# Substitutions in an antibody Fv against the lipoyl-binding domain of *Bacteroides thetaiotaomicron* glycine cleavage system H protein

Target sequence: IAYVGITDYAQEQLGDIVFVDIPTVGETLEAGETFGTIEVVKTISDLFLPLAGEILEQNEALEENPELVNKDPYGEGWLIKMK

Starting Fv, numbered sequentially along each chain: VH: QVQLPESGPRLVKPSETLSLTCSVSGESINNRRSLYTWIRQHPGKGLEWIGNIVAGVSPQYSPSLKTRLTISIDTSKNQFYLRLNSATAADTAVYYCARELRGPRTRDGPRIESAVWGQGTTVTVSS VL: DIVMTQSPLSLPVTPGEPASISCRSSQSLDRPNVYINLDWYLQKPGQSPQLLIYLVSNRASGVPDRFSGSGSGTYFTLKISRVEAEDVGVYYCMQYLQNSGTFGQGTKVEIK

Co-folded model of the target and the binder:
Amino acid sequence: IAYVGITDYAQEQLGDIVFVDIPTVGETLEAGETFGTIEVVKTISDLFLPLAGEILEQNEALEENPELVNKDPYGEGWLIKMK
Amino acid sequence: QVQLPESGPRLVKPSETLSLTCSVSGESINNRRSLYTWIRQHPGKGLEWIGNIVAGVSPQYSPSLKTRLTISIDTSKNQFYLRLNSATAADTAVYYCARELRGPRTRDGPRIESAVWGQGTTVTVSS
Amino acid sequence: DIVMTQSPLSLPVTPGEPASISCRSSQSLDRPNVYINLDWYLQKPGQSPQLLIYLVSNRASGVPDRFSGSGSGTYFTLKISRVEAEDVGVYYCMQYLQNSGTFGQGTKVEIK
Repeated sequence: IAYVGITDYAQEQLGDIVFVDIPTVGETLEAGETFGTIEVVKTISDLFLPLAGEILEQNEALEENPELVNKDPYGEGWLIKMK
Repeated sequence: QVQLPESGPRLVKPSETLSLTCSVSGESINNRRSLYTWIRQHPGKGLEWIGNIVAGVSPQYSPSLKTRLTISIDTSKNQFYLRLNSATAADTAVYYCARELRGPRTRDGPRIESAVWGQGTTVTVSS
Repeated sequence: DIVMTQSPLSLPVTPGEPASISCRSSQSLDRPNVYINLDWYLQKPGQSPQLLIYLVSNRASGVPDRFSGSGSGTYFTLKISRVEAEDVGVYYCMQYLQNSGTFGQGTKVEIK
């Protein structure tokens, strides 16, 4: 089981996250495939899977509190769990 | 079903502050998937982007207006605002508010679920 | 600031024939891993603008399939496969990059 998120540097470069979309929960993807998108105001970026595997769940706290990605990128701001 | 009536004084004197309200009905403005925008159109001219805002996030401003411009949200009133200081005749325009709702991403990519513009309000800056 | 230049500025059309409008940006709108924010709007006479195309090629809800968008880099095109009388008005492209939006000058489409 691994947790996937973005780095502190990445969140700083992106700016304030408005939402995260992970349509791939339950799917098995290859390394480098897009598993979702992250949006700052009007700007949409792809999120790439770092390792091949199955996406087990997304961080549902991000629906109401996407700023966790900015505030706590290595803790509560995780994006997905995978295996 | 979402409506975005613009309101505010139709005549503003030079050097005074131009203040407009966009009242949002049919949805809560406190929605991170809703992008709210102010746009204006000078007499006989094209569209000019002024700035945008998402609830809970700092607004973005046109560089040419940034030093005079404030955009804000009041979630308790379900409204967002345009404030443009030190008005001049060059600020005479029809002002629109608009909203894009970003739907959940699908396998086909990101989508806009709906886009709505207000009817526009004419503001004249004159003595 | 990114300048958007539309061509032509005036486009007289005959109903039933195709029409094409181009939009050129002063710099590439492409960014690694970022969707291109190039949108098209139509302002019909006496109306507020309406979204036609977003993110280069996606039609907004209710927009007929005779409208299509394409492009990348600095050059983008809106096509109408068969113009209808209700398509008259002013068409605008708009880019959003660097936390700032700019519209093109507009292309007025009217019946010959």

All structures and changes in binding are computational predictions, and none has been confirmed by measurement.

## Light D39W

The model suggests that light D39W leaves affinity about where it was. In CDR-L1, Asp39 forms a salt bridge with target Lys42, whereas tryptophan simply lies against the lysine. Light Met94 gains contact with Lys42 and light Asn37 loses it. The new packing may offset the lost charge pair. The starting design remains the running best.

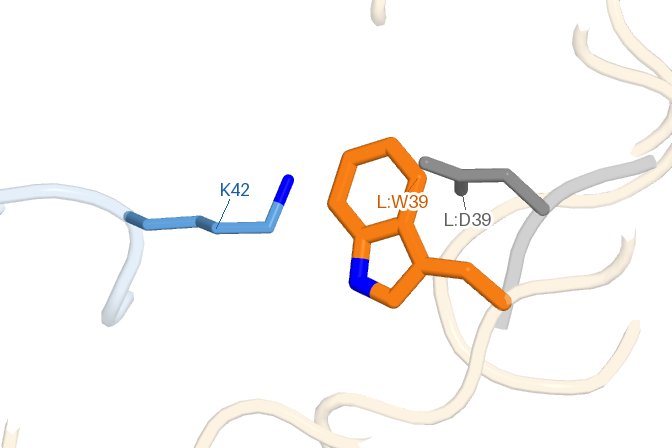
Light D39W beside target Lys42, with the old side chain gray, the new one orange and the target blue. Here and below, any dashes link polar atoms that lie close in one sampled model; only those that persist from model to model count as bonds in the text.

## Heavy E100Y

Introducing heavy E100Y is predicted to decrease affinity. Glu100, in CDR-H3, also forms a salt bridge with target Lys42, but tyrosine finds no stable contact with the target. Heavy Gln60 settles against target Val41, apparently too little to repay the lost charge pair. Glu100 stays.

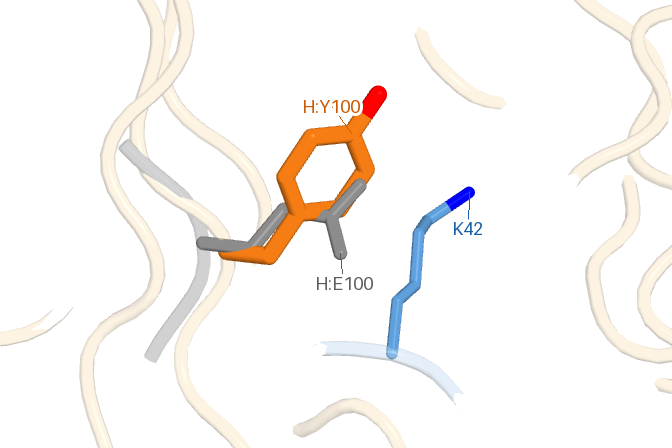
Heavy E100Y with target Lys42.

## Light Y35G

Carrying light Y35G, the binder is expected to attach far less firmly. Tyr35, in CDR-L1, pairs backbone to backbone with target Ile44, rests against Ile44 and Asp46, and hydrogen-bonds to Asp46. The glycine variant cannot be placed reliably, so its contacts are unknown. Glycine probably both removes packing and loosens the loop along this target strand, and it is discarded.

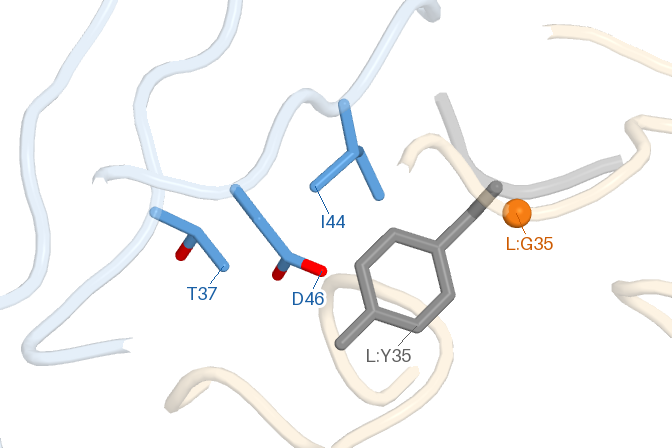
Light Y35G, overlaid on the earlier design's pose, with target Thr37, Ile44 and Asp46.

## Heavy P110I

Predicted binding after heavy P110I is on par with that of the running best. Proline and isoleucine both meet target Ile44 from CDR-H3, so either nonpolar side chain seems adequate. Pro110 is retained.

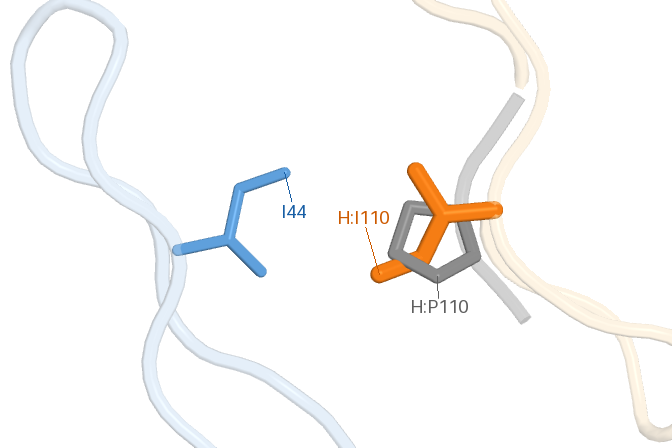
Heavy P110I with target Ile44.

## Heavy S58N

The model suggests that heavy S58N leaves affinity essentially unchanged. Serine and asparagine alike only graze target Asp16 from CDR-H2, as expected of a peripheral position. The substitution is not kept.

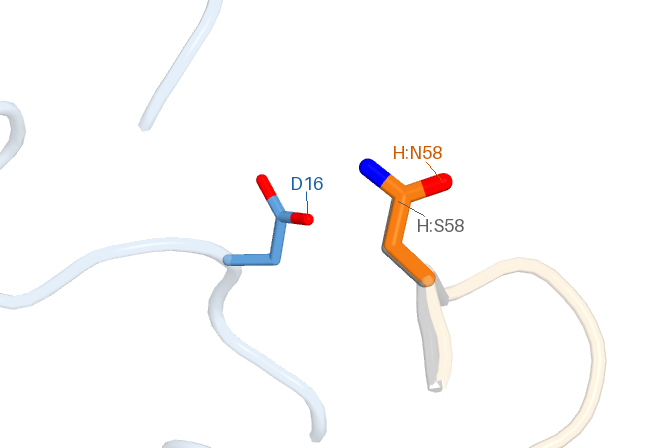
Heavy S58N with target Asp16.

## Light Y35N and light Y96F

Introducing light Y35N and Y96F together decreases predicted affinity. Asn35 preserves the backbone pairing and contact with target Ile44, hydrogen-bonds to Asp46 and adds a bond to the Ile44 backbone, but no longer lies against Asp46. In CDR-L3, Phe96 contacts target Lys42 as tyrosine does, and heavy Gln60 gains contact with target Val41. Losing either the ring at 35 or the hydroxyl at 96 could be responsible. Neither substitution is kept.

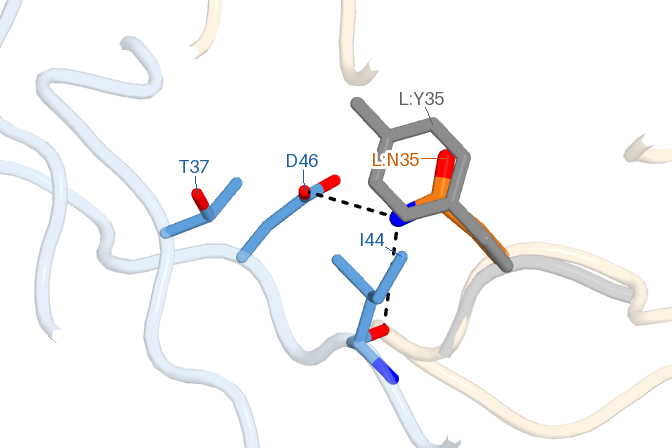
Light Y35N with target Thr37, Ile44 and Asp46.

## Heavy V54Y

Carrying heavy V54Y, the binder is predicted to attach less firmly. Tyrosine keeps this CDR-H2 position's contacts with target Val18 and Val41 and adds hydrogen bonds to Glu39 and the Lys42 backbone. However, heavy Arg32 loses its salt bridge with target Glu67, and heavy Val57 leaves target Asp16. The bulky ring may displace neighboring contacts, so Val54 stays.

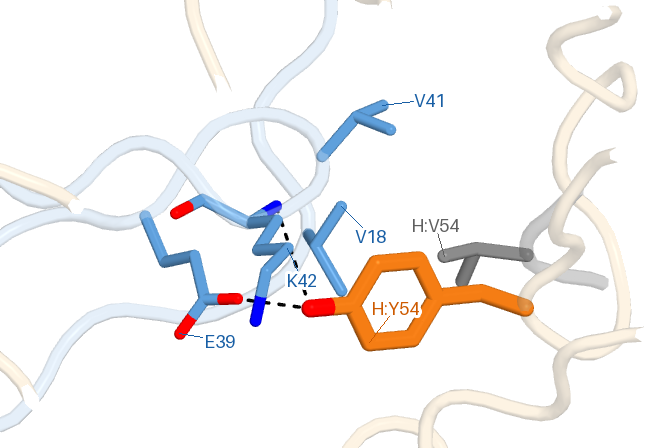
Heavy V54Y with target Val18, Glu39, Val41 and Lys42.

## Heavy Q60N

Computed binding after heavy Q60N is better than that of the running best. The amide side chain in CDR-H2 becomes shorter, but both versions only brush target Val41, and the contacts do not explain the gain. This candidate becomes the running best.

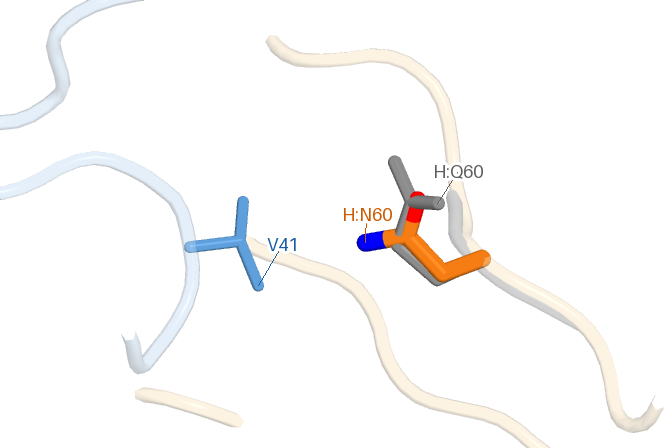
Heavy Q60N with target Val41.

## Light Y35F

The model suggests that light Y35F leaves affinity about where it was. Phenylalanine loses the hydrogen bond to target Asp46 but keeps the backbone pairing with Ile44 and lies against both residues. Together with the glycine and asparagine candidates, this implies that the ring matters more than its hydroxyl. Tyr35 is retained.

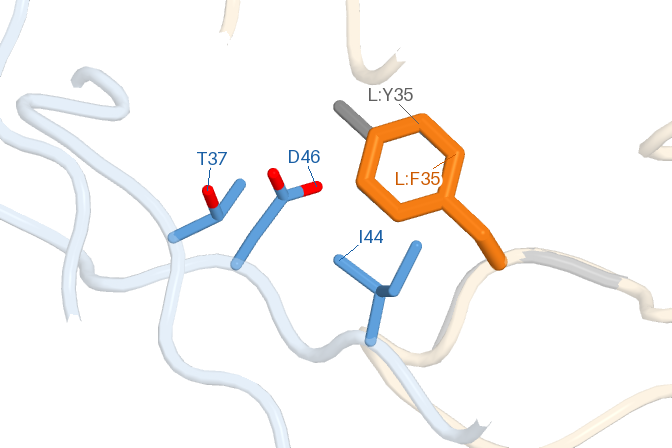
Light Y35F with target Thr37, Ile44 and Asp46.

## Heavy P104K and light N33G

Introducing heavy P104K and light N33G increases predicted affinity. In CDR-H3, Pro104 only skims target Asp21, while lysine also reaches marginally to Glu63, bringing positive charge near both acids. In CDR-L1, Gly33 keeps the backbone hydrogen bond to target Asp46 but gives up asparagine's contact with Phe48.

Heavy Val57 loses contact with target Val41. Heavy Arg102 no longer rests against target Glu39 and Ile44, and sits near the like-charged Lys42. Charge complementarity at 104 or backbone freedom at 33 may outweigh these costs, but neither substitution is tested alone. Both enter the running best.

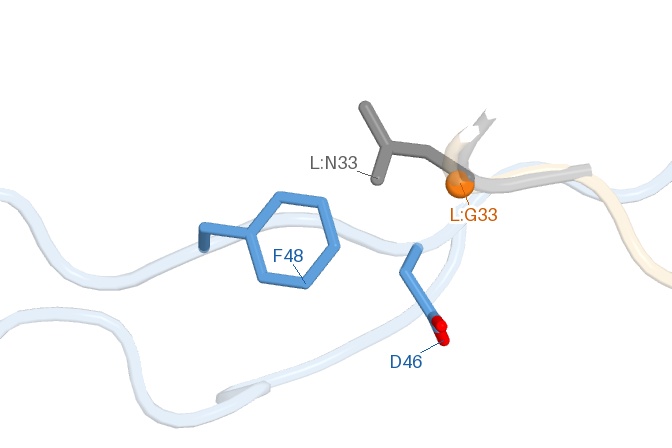
Light N33G with target Asp46 and Phe48.

## Heavy R32H and heavy L35Y

Carrying heavy R32H and L35Y, both in CDR-H1, the binder is expected to attach less firmly. Arg32 hydrogen-bonds to the backbone of target Ile17, contacts Val18 and Pro66, and forms a salt bridge with Glu67; histidine keeps only the Pro66 contact. Leu35 touches target Lys42, whereas tyrosine also reaches Val18, Glu39 and Val41 and hydrogen-bonds to Glu39.

Heavy Arg33 loses its salt bridge with target Asp21, although heavy Arg102 is no longer close to Lys42. The added contacts apparently fail to offset the disruption, which cannot be assigned to either substitution. Both are dropped.

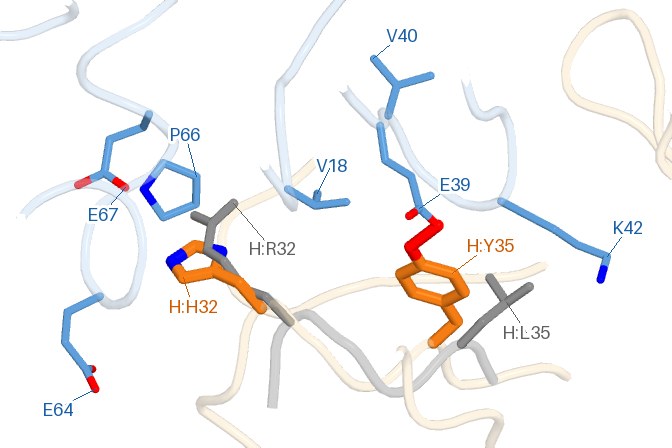
Heavy R32H and L35Y with target Val18, Glu39, Val40, Lys42, Glu64, Pro66 and Glu67.

## Heavy S58E

Predicted binding after heavy S58E is comparable to that of the running best. Glutamate, like serine, makes only glancing contact with target Asp16, probably too little for their like charges to matter. Ser58 stays.

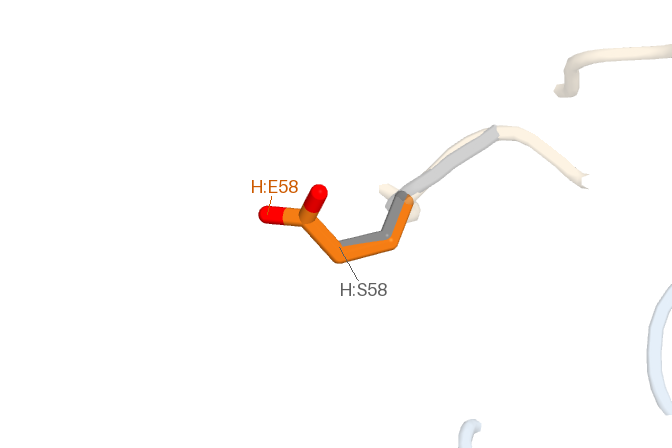
Heavy S58E, with no target residue close enough to be drawn.

## Heavy R105A

The model suggests that heavy R105A leaves affinity higher than before. Alanine preserves this CDR-H3 position's backbone hydrogen bond and contact with target Asp21, losing only the contact with Thr37. Heavy Val57 regains target Val41. The arginine forms no salt bridge, so removing it may spare the cost of confining a long, charged side chain. This candidate becomes the running best.

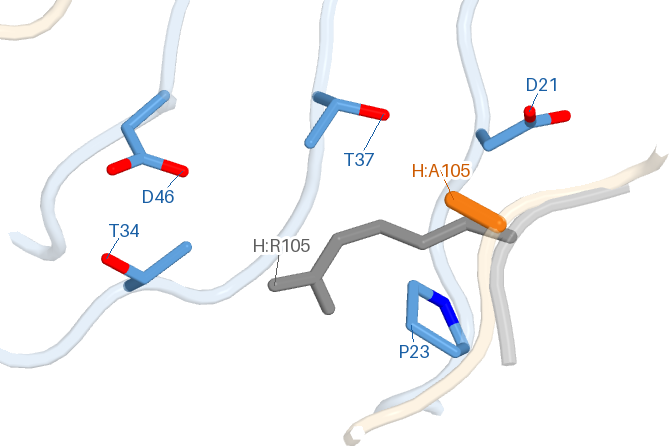
Heavy R105A with target Asp21, Pro23, Thr34, Thr37 and Asp46.

## Light Y96D

Introducing light Y96D is predicted to decrease affinity sharply. Aspartate still touches target Lys42 but forms no salt bridge with it. Heavy Val57 loses target Val41, and heavy Arg102 is no longer near Lys42. A short, charged group is probably a poor replacement for a ring lying along the lysine's hydrocarbon stem. Tyr96 stays.

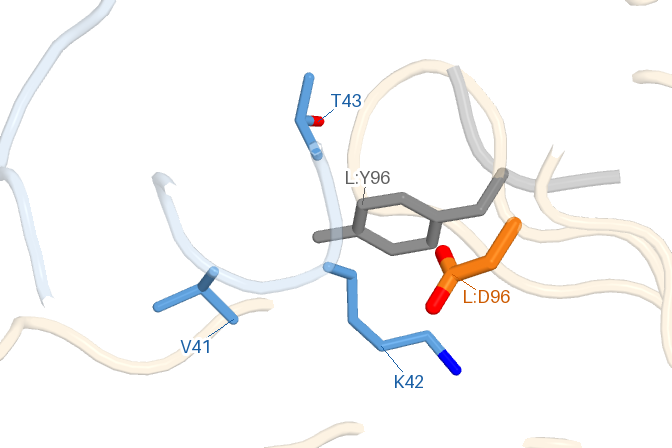
Light Y96D with target Val41, Lys42 and Thr43.

## Light Y96Q

Carrying light Y96Q, the binder is expected to attach much less firmly. Glutamine also touches target Lys42, and no other contact changes, so the contacts alone do not explain the drop. Because a neutral side chain fares poorly too, loss of the tyrosine ring is a likelier cause than aspartate's charge. Glutamine is discarded.

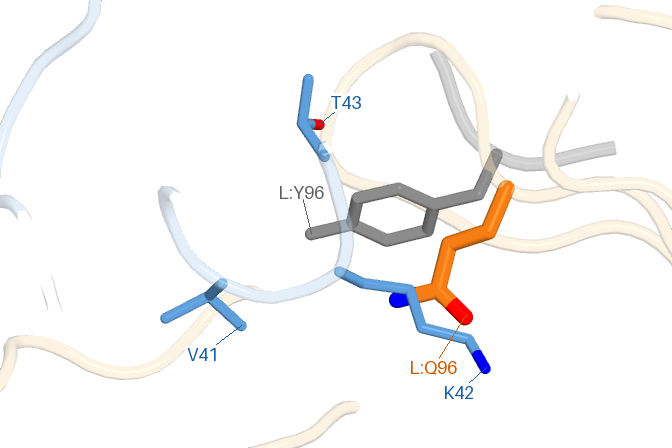
Light Y96Q with target Val41, Lys42 and Thr43.

## Heavy R32L

Computed binding after heavy R32L is on par with that of the running best. Leucine keeps the contact with target Pro66 but loses Val18 and the Glu67 salt bridge, while heavy Val57 loses target Val41. The salt bridge thus appears dispensable, which cautions against blaming it alone for the V54Y and R32H/L35Y outcomes. Arg32 is retained.

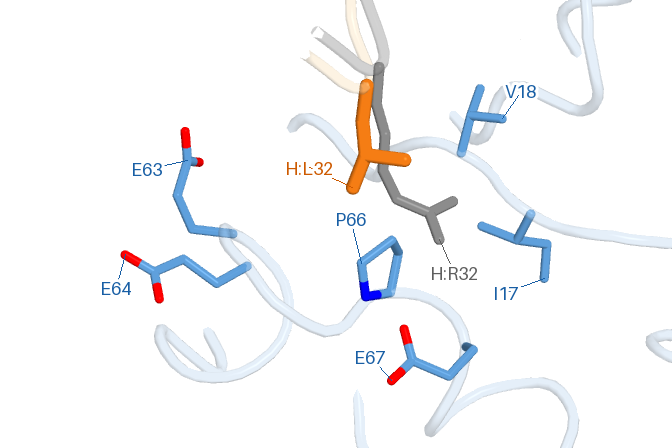
Heavy R32L with target Ile17, Val18, Glu63, Glu64, Pro66 and Glu67.

## Final design

The best design overall carries heavy Q60N, P104K and R105A with light N33G: VH: QVQLPESGPRLVKPSETLSLTCSVSGESINNRRSLYTWIRQHPGKGLEWIGNIVAGVSPNYSPSLKTRLTISIDTSKNQFYLRLNSATAADTAVYYCARELRGKATRDGPRIESAVWGQGTTVTVSS VL: DIVMTQSPLSLPVTPGEPASISCRSSQSLDRPGVYINLDWYLQKPGQSPQLLIYLVSNRASGVPDRFSGSGSGTYFTLKISRVEAEDVGVYYCMQYLQNSGTFGQGTKVEIK

It is predicted to bind far better than the starting Fv. Its interface is modelled with confidence, and heavy Lys104 now forms a salt bridge with target Glu63.

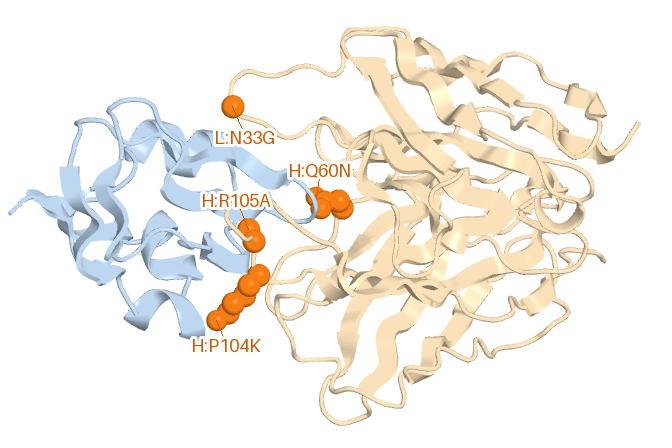
The final complex, with the target pale blue, the binder pale orange and side chains that differ from the start as orange spheres.

## What the target wants from a binder

The predictions favor enclosing target Lys42 with an acid at heavy 100 and a tyrosine at light 96, while light 39 accepts aspartate or tryptophan. Along the target strand bearing Ile44 and Asp46, they favor backbone pairing from CDR-L1 and an aromatic ring at light 35. Compact nonpolar residues suit heavy 54, against target Val18 and Val41, and heavy 110, against Ile44.

Heavy Arg33, Arg102 and Arg107 pair with target Asp21, Glu39 and Glu27, respectively, although these positions are not varied. Alanine at heavy 105, asparagine at heavy 60, and heavy Lys104 together with light Gly33 are favored. Heavy 58 tolerates the polar replacements tried, and heavy 32 accepts leucine.

The predictions argue against glycine at light 35, aspartate or glutamine at light 96, and tyrosine at heavy 54 or 100. Extra hydrogen bonds offer no assurance of better predicted binding when they come at the expense of existing contacts.